Tuning a nanobody against a lipoate-protein ligase

The target is a lipoate-protein ligase from an Altiarchaeota archaeon, possibly just one domain of it: MELHEVDHKVPNGKLIRIKAALMGNSIQQITITGDFFLHPEERIVELERVLVGYEVDERKITSITNRILSGTTMVGISSNELTKAIMKLRSI

The starting nanobody, numbered sequentially along its chain: QVQLVESGGGLVQPRGSLRLSCAASGFTDDILSISWYRQAPGKEREMVSTIYMPSGSTNYSDSVKGRFTISRDNAKNTVYLHMNSLKPEDTAVYYCNAVTLDSSPWGQGTQVTVSS

Co-folded model of the target and the binder:
Amino acid sequence: MELHEVDHKVPNGKLIRIKAALMGNSIQQITITGDFFLHPEERIVELERVLVGYEVDERKITSITNRILSGTTMVGISSNELTKAIMKLRSI
Amino acid sequence: QVQLVESGGGLVQPRGSLRLSCAASGFTDDILSISWYRQAPGKEREMVSTIYMPSGSTNYSDSVKGRFTISRDNAKNTVYLHMNSLKPEDTAVYYCNAVTLDSSPWGQGTQVTVSS
């Protein structure tokens, strides 16, 4: 299982780094890091757990990311920018 | 429009076991996770365990790790909490909660009482 790493710099914002293991287009493991602020921070861990087993599909990733991060405080990123970061896994 | 019904609560002796069931009905295809929570009298509701869809991976609170097991039967849309080595501190109303794409429904709860 190979880890894929992508970086996504949010314009006028922060860096998002995605490390993921894929089986075909399906997420087997994913870690989301960066120099952004997100509170409560446990929501990033929850998002990582929920995403395992889903394919990298824009409609599904958008829906899940928006749902899991609903109500969080974010500085330097947004749910849309996180979705864009995750979708970079498709270009590998 | 997901509905959750808990069952399996009751009175049990210390070091005993129980299995709780959380049956989901309605539009269940959008369920992302199902969790068990518990609330003892005078205490805040606390997470016990979560199972994630579609991976089936699980997470446990430290207080129940090694004693409780969460599992699912997708054919019946049912999630179970198998509780072993029960302690009086486990006495609580146990609730299941689903996170779906558009809602977070709760069941009405089932009482577990571990005699002291």

All structures and outcomes here are computed predictions, with nothing measured in the lab.

1. The starting design is our first template. Its CDR3 residue Ser104 hydrogen-bonds to Arg67 on a target helix. Is binding impaired by swapping Ser104 to Pro? Result: Yes, it is predicted to suffer. Proline has no hydroxyl and only grazes Arg67. The binder's Ser103 also loses its backbone hydrogen bond to that arginine, perhaps because the ring constrains the loop.

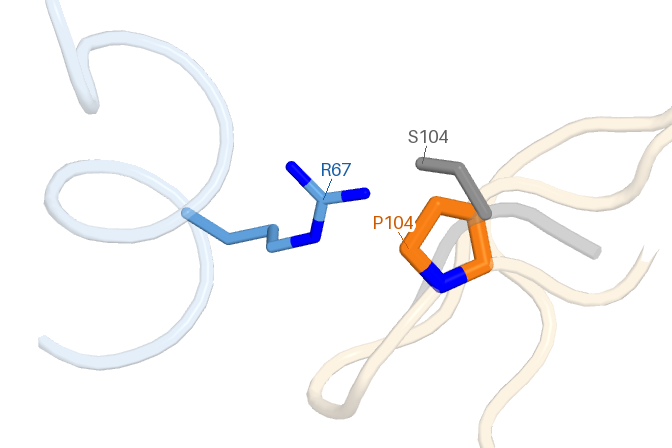
Ser104 to Pro beside Arg67, with the old side chain gray, the new one orange and target residues blue. Each close-up shows one of several predicted models, with close polar atoms joined by dashes; the discussion ignores those that don't recur across predictions.

2. Ser57, in the binder's CDR2, makes no steady target contact. What is Ser57 to Arg likely to do to binding? Result: Likely enhance it, and this variant becomes the template. Arginine hydrogen-bonds to the target's Gln28 backbone and to Gln29, and rests against its Val52. The longer side chain seems to reach a strand that serine cannot.

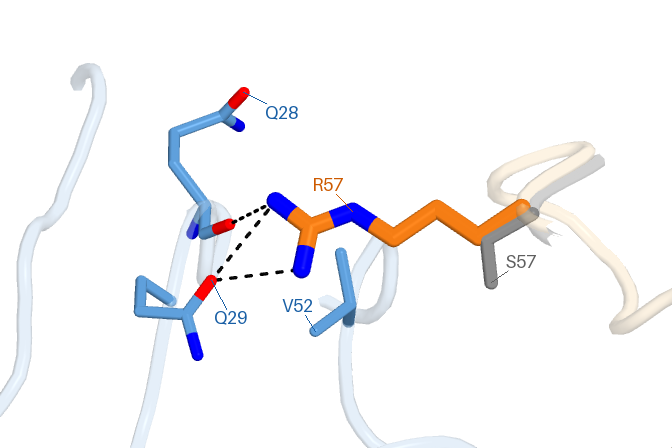
Ser57 to Arg, with target Gln28, Gln29 and Val52.

3. The binder's Ser33, in CDR1, just brushes target Glu46. How does Ser33 to Tyr affect binding? Result: Predicted binding is greatly reduced. The model cannot place the variant reliably, so any reason is a guess, but there may be no room for a ring here.

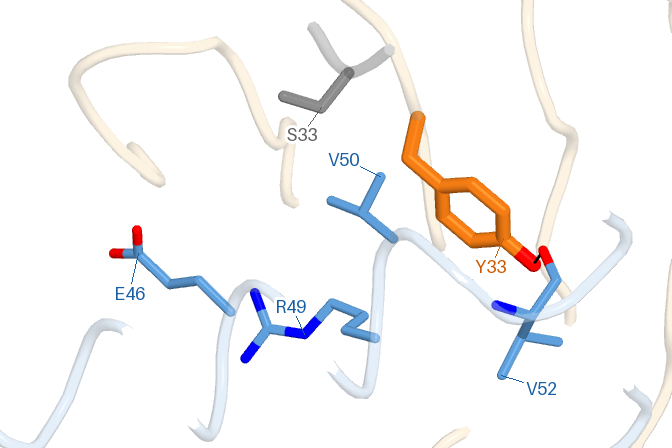
Ser33 to Tyr, with target Glu46, Arg49, Val50 and Val52.

4. Leu101, in CDR3, lies against the target's helical Ser63 and Ile64. Which binds more strongly, the template or a Leu101 to Thr variant? Result: The template, by prediction. Threonine keeps the Ser63 contact but loses Ile64, probably because it is shorter and more polar.

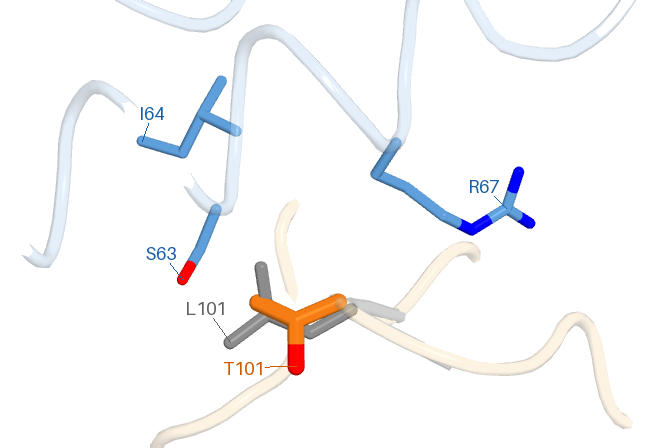
Leu101 to Thr, with target Ser63, Ile64 and Arg67.

5. The template's Arg57 bonds to target Gln28 and Gln29 and touches Val52. Is an Arg57 to Phe variant a stronger or weaker binder? Result: Weaker, the model says. The ring leans on target Arg49 instead and cannot make those hydrogen bonds, suggesting that this position needs polar groups as well as reach.

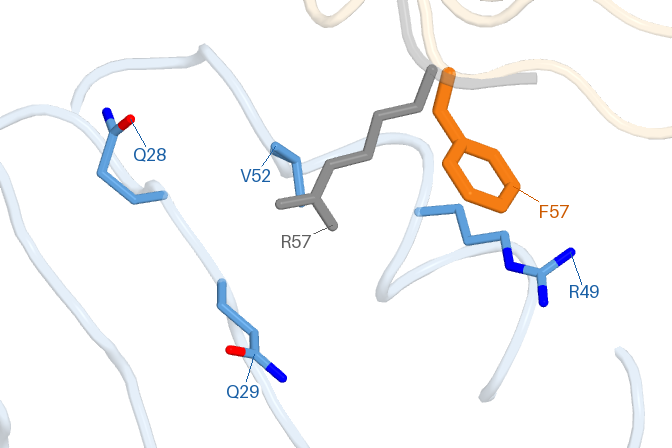
Arg57 to Phe, with target Gln28, Gln29, Arg49 and Val52.

6. The binder's Leu32, in CDR1, sits against target Val50, and its Leu101 against Ser63 and Ile64. Do Leu32 to Gln and Leu101 to Phe together make it stick better? Result: No, predicted binding is much worse, with no dependable placement. One swap makes a greasy contact polar and the other adds bulk, and this variant cannot separate their effects.

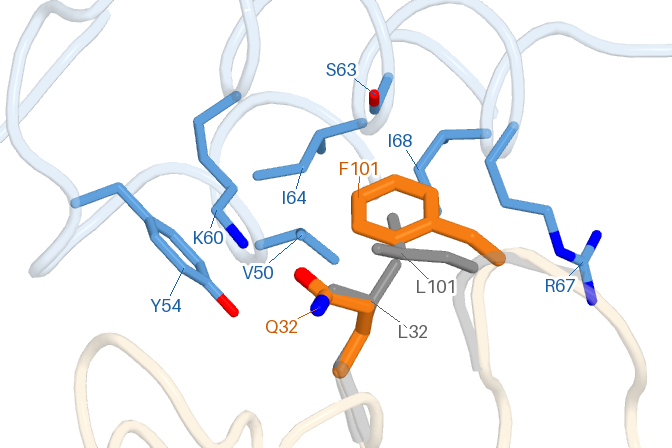
Leu32 to Gln and Leu101 to Phe, laid onto the earlier design's pose near target Val50, Ser63 and Ile64.

7. Tyr52, in CDR2, hydrogen-bonds to target Glu46 and nestles against Glu46, Arg49 and Val50 on one helix. Is binding impaired by Tyr52 to Ser? Result: Yes, severely in the prediction, and no clear binding arrangement emerges. Serine has a hydroxyl but probably cannot carry it as far as Glu46, or cover the helix as the ring does.

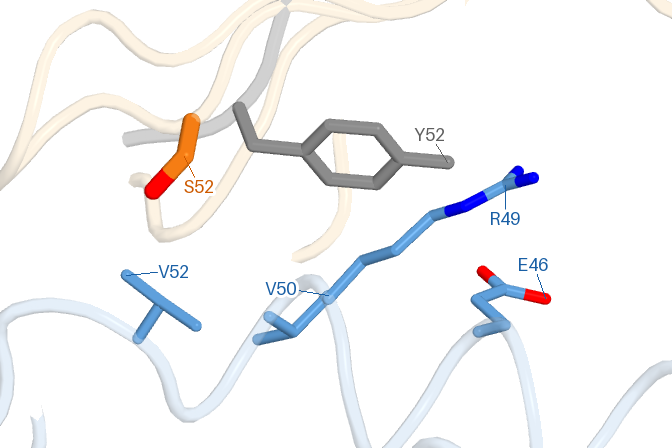
Tyr52 to Ser, with target Glu46, Arg49 and Val50.

8. The binder's Leu32 touches target Val50, while its Ser104 bonds to Arg67. What are Leu32 to Glu and Ser104 to Thr likely to do together? Result: Likely diminish binding sharply. The variant's position on the target becomes uncertain. A charge against a hydrophobic surface is a plausible cause, though threonine's extra methyl could contribute.

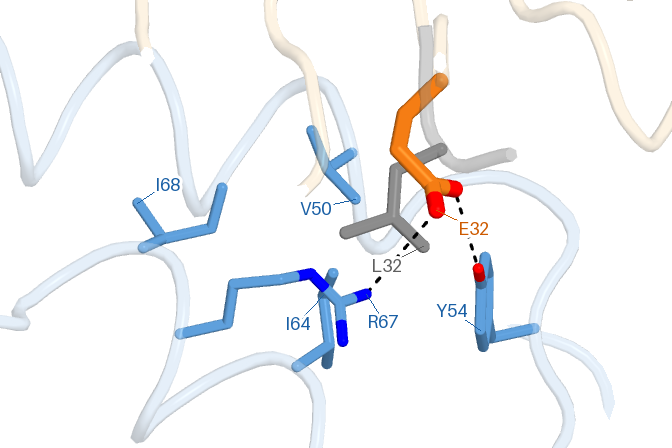
The Leu32 to Glu swap, with target Val50, Ile64 and Ile68.

9. In CDR2, Pro54 rests on the target's loop residues Gly53 and Tyr54, and Ser55 on its Val52. What follows from Pro54 to Ser plus Ser55 to Pro? Result: Greatly reduced predicted binding, without a trustworthy model of the complex. Shifting the proline may distort the turn, but neither swap is tested alone.

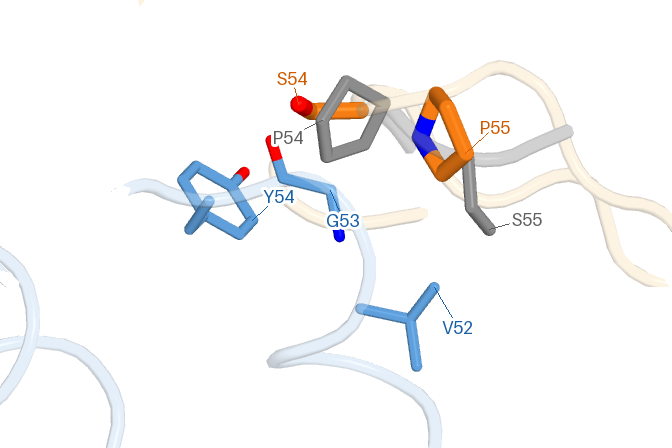
Pro54 to Ser and Ser55 to Pro, with target Val52, Gly53 and Tyr54.

10. The binder's Ser55 contacts target Val52, and its CDR3 Asp102 skims Arg67. How does a variant with Ser55 to Val and Asp102 to Glu rank against the template? Result: The template is predicted to bind more strongly. Both new residues make the same contacts as the old ones, which leaves the drop unexplained.

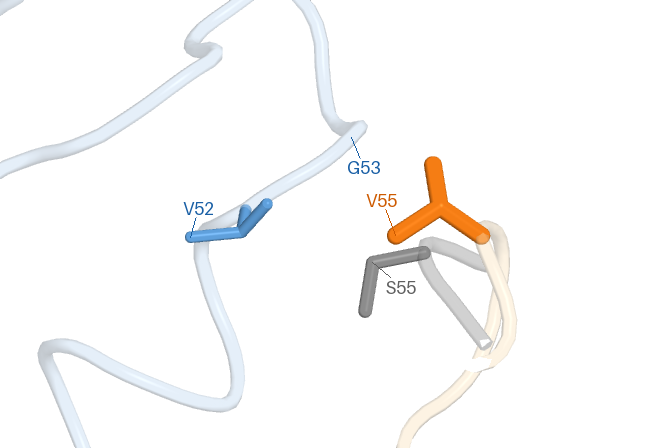
The Ser55 to Val swap, with target Val52 and Gly53.

11. Asn59, in CDR2, only grazes target Arg49. Does Asn59 to Glu give a stronger or weaker binder? Result: A weaker one, as modelled. Glutamate forms a salt bridge with Arg49, but the binder's Arg57 now sits near that like charge and loses its bond to target Gln28. The binder's Tyr52 also loses its bond and packing with Glu46. The new bridge apparently costs more than it brings.

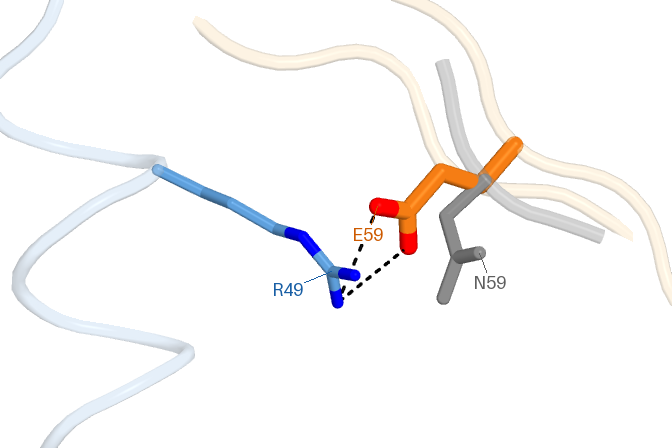
Asn59 to Glu, with target Arg49.

12. The binder's Tyr52 bonds to target Glu46 and covers Arg49 and Val50. Does Tyr52 to Phe make it stick better? Result: No, predicted binding is far worse, and the model finds no convincing fit. Only the hydroxyl is removed, which points to the Glu46 bond as important. Given the serine variant, the site seems to need ring and hydroxyl together.

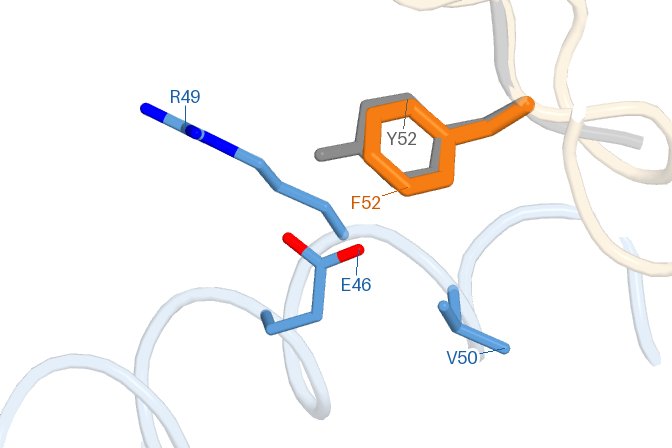
Tyr52 to Phe, laid onto the earlier design's pose beside target Glu46, Arg49 and Val50.

13. The binder's Asn59 and Asp102 make only glancing contact with target Arg49 and Arg67, respectively. Is binding impaired by Asn59 to Gln with Asp102 to Gly? Result: Not at all; it is predicted to improve, and both swaps join the template. Gln59 hydrogen-bonds to Arg49 and lies along it, while Gly102 still only skims Arg67. A neutral amide may engage Arg49 without the disruption seen with glutamate, though either swap could account for the gain.

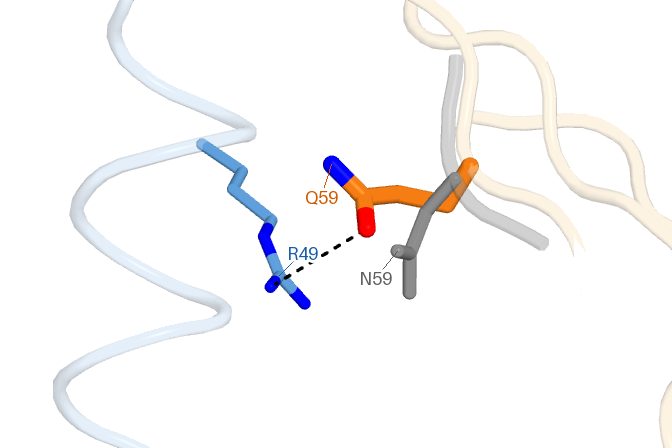
The Asn59 to Gln swap, with target Arg49.

14. The binder's Leu101 still meets target Ser63 and Ile64. What is Leu101 to Phe likely to do on its own? Result: Likely diminish binding a great deal. Phenylalanine touches the same residues, so contacts do not explain the loss. Since threonine also falls short, leucine's size and shape may suit this spot.

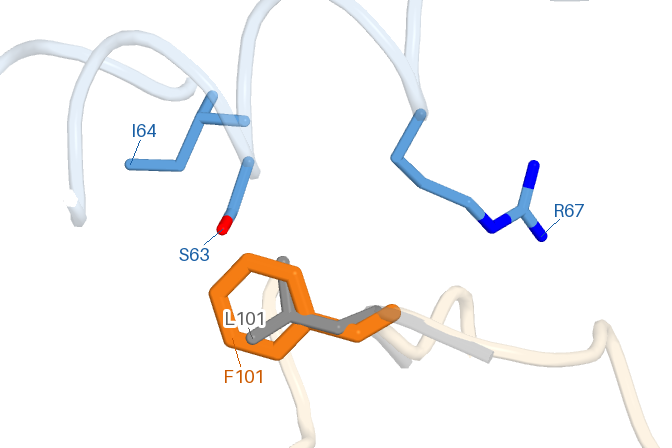
Leu101 to Phe, with target Ser63, Ile64 and Arg67.

15. Ser103, in CDR3, hydrogen-bonds through its backbone to target Arg67. What does Ser103 to Tyr mean for binding? Result: Predicted binding is essentially unaltered, and the template keeps serine. Tyrosine makes the same backbone bond, which probably explains why the side chain matters little.

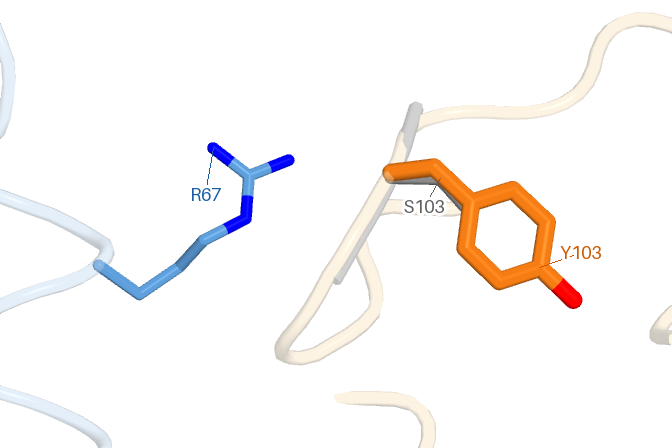
Ser103 to Tyr, with target Arg67.

16. The binder's Pro54 sits against target Gly53 and Tyr54. Which binds more strongly, a Pro54 to Gly variant or the template? Result: The variant appears stronger in the prediction and becomes the template. Glycine hardly touches the target loop, and the binder's Arg57 loses contact with target Val52, but its Ser55 gains a backbone-to-backbone hydrogen bond with that valine. Glycine's flexibility may let the two backbones align.

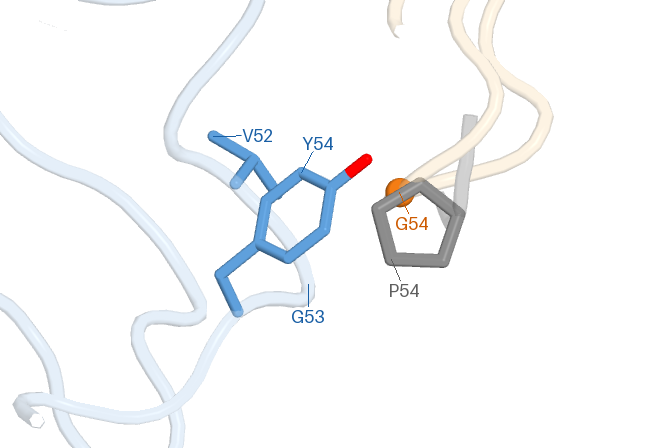
Pro54 to Gly, with target Val52, Gly53 and Tyr54.

The best design carries Pro54 to Gly, Ser57 to Arg, Asn59 to Gln and Asp102 to Gly. Its modelled interface is confident, and it is predicted to bind far better than the start: QVQLVESGGGLVQPRGSLRLSCAASGFTDDILSISWYRQAPGKEREMVSTIYMGSGRTQYSDSVKGRFTISRDNAKNTVYLHMNSLKPEDTAVYYCNAVTLGSSPWGQGTQVTVSS

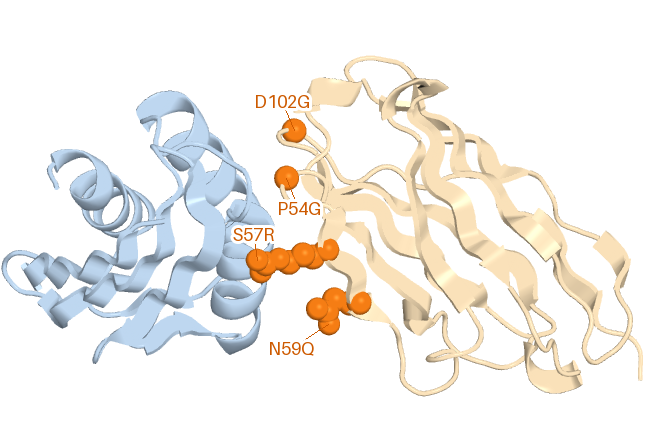
The final complex, with the target pale blue, the binder pale orange and side chains that differ from the start as orange spheres.

So what does this target want? In CDR2, the predictions favor Tyr52, with its ring on the target helix and its hydroxyl on Glu46, and a long hydrogen-bond donor, Arg57, reaching target Gln28 and Gln29. They favor a flexible Gly54, with Ser55 pairing with the target's Val52 backbone. Neutral Gln59, which in the final model simply rests against target Arg49, is favored in combination with Gly102.

Elsewhere, the predictions favor keeping the binder's Leu101 against target Ser63 and Ile64, and its Leu32 against Val50 and Ile64, although position 32 is only varied in paired swaps. Target Arg67 is held by the backbones of binder Thr100 and Ser103 and by Ser104, with position 103 tolerating tyrosine.

On the binder, the predictions argue against trimming Tyr52, tyrosine at 33, phenylalanine at 57 or 101, threonine at 101, proline at 104, and glutamate at 59, whose salt bridge comes at the expense of neighboring contacts.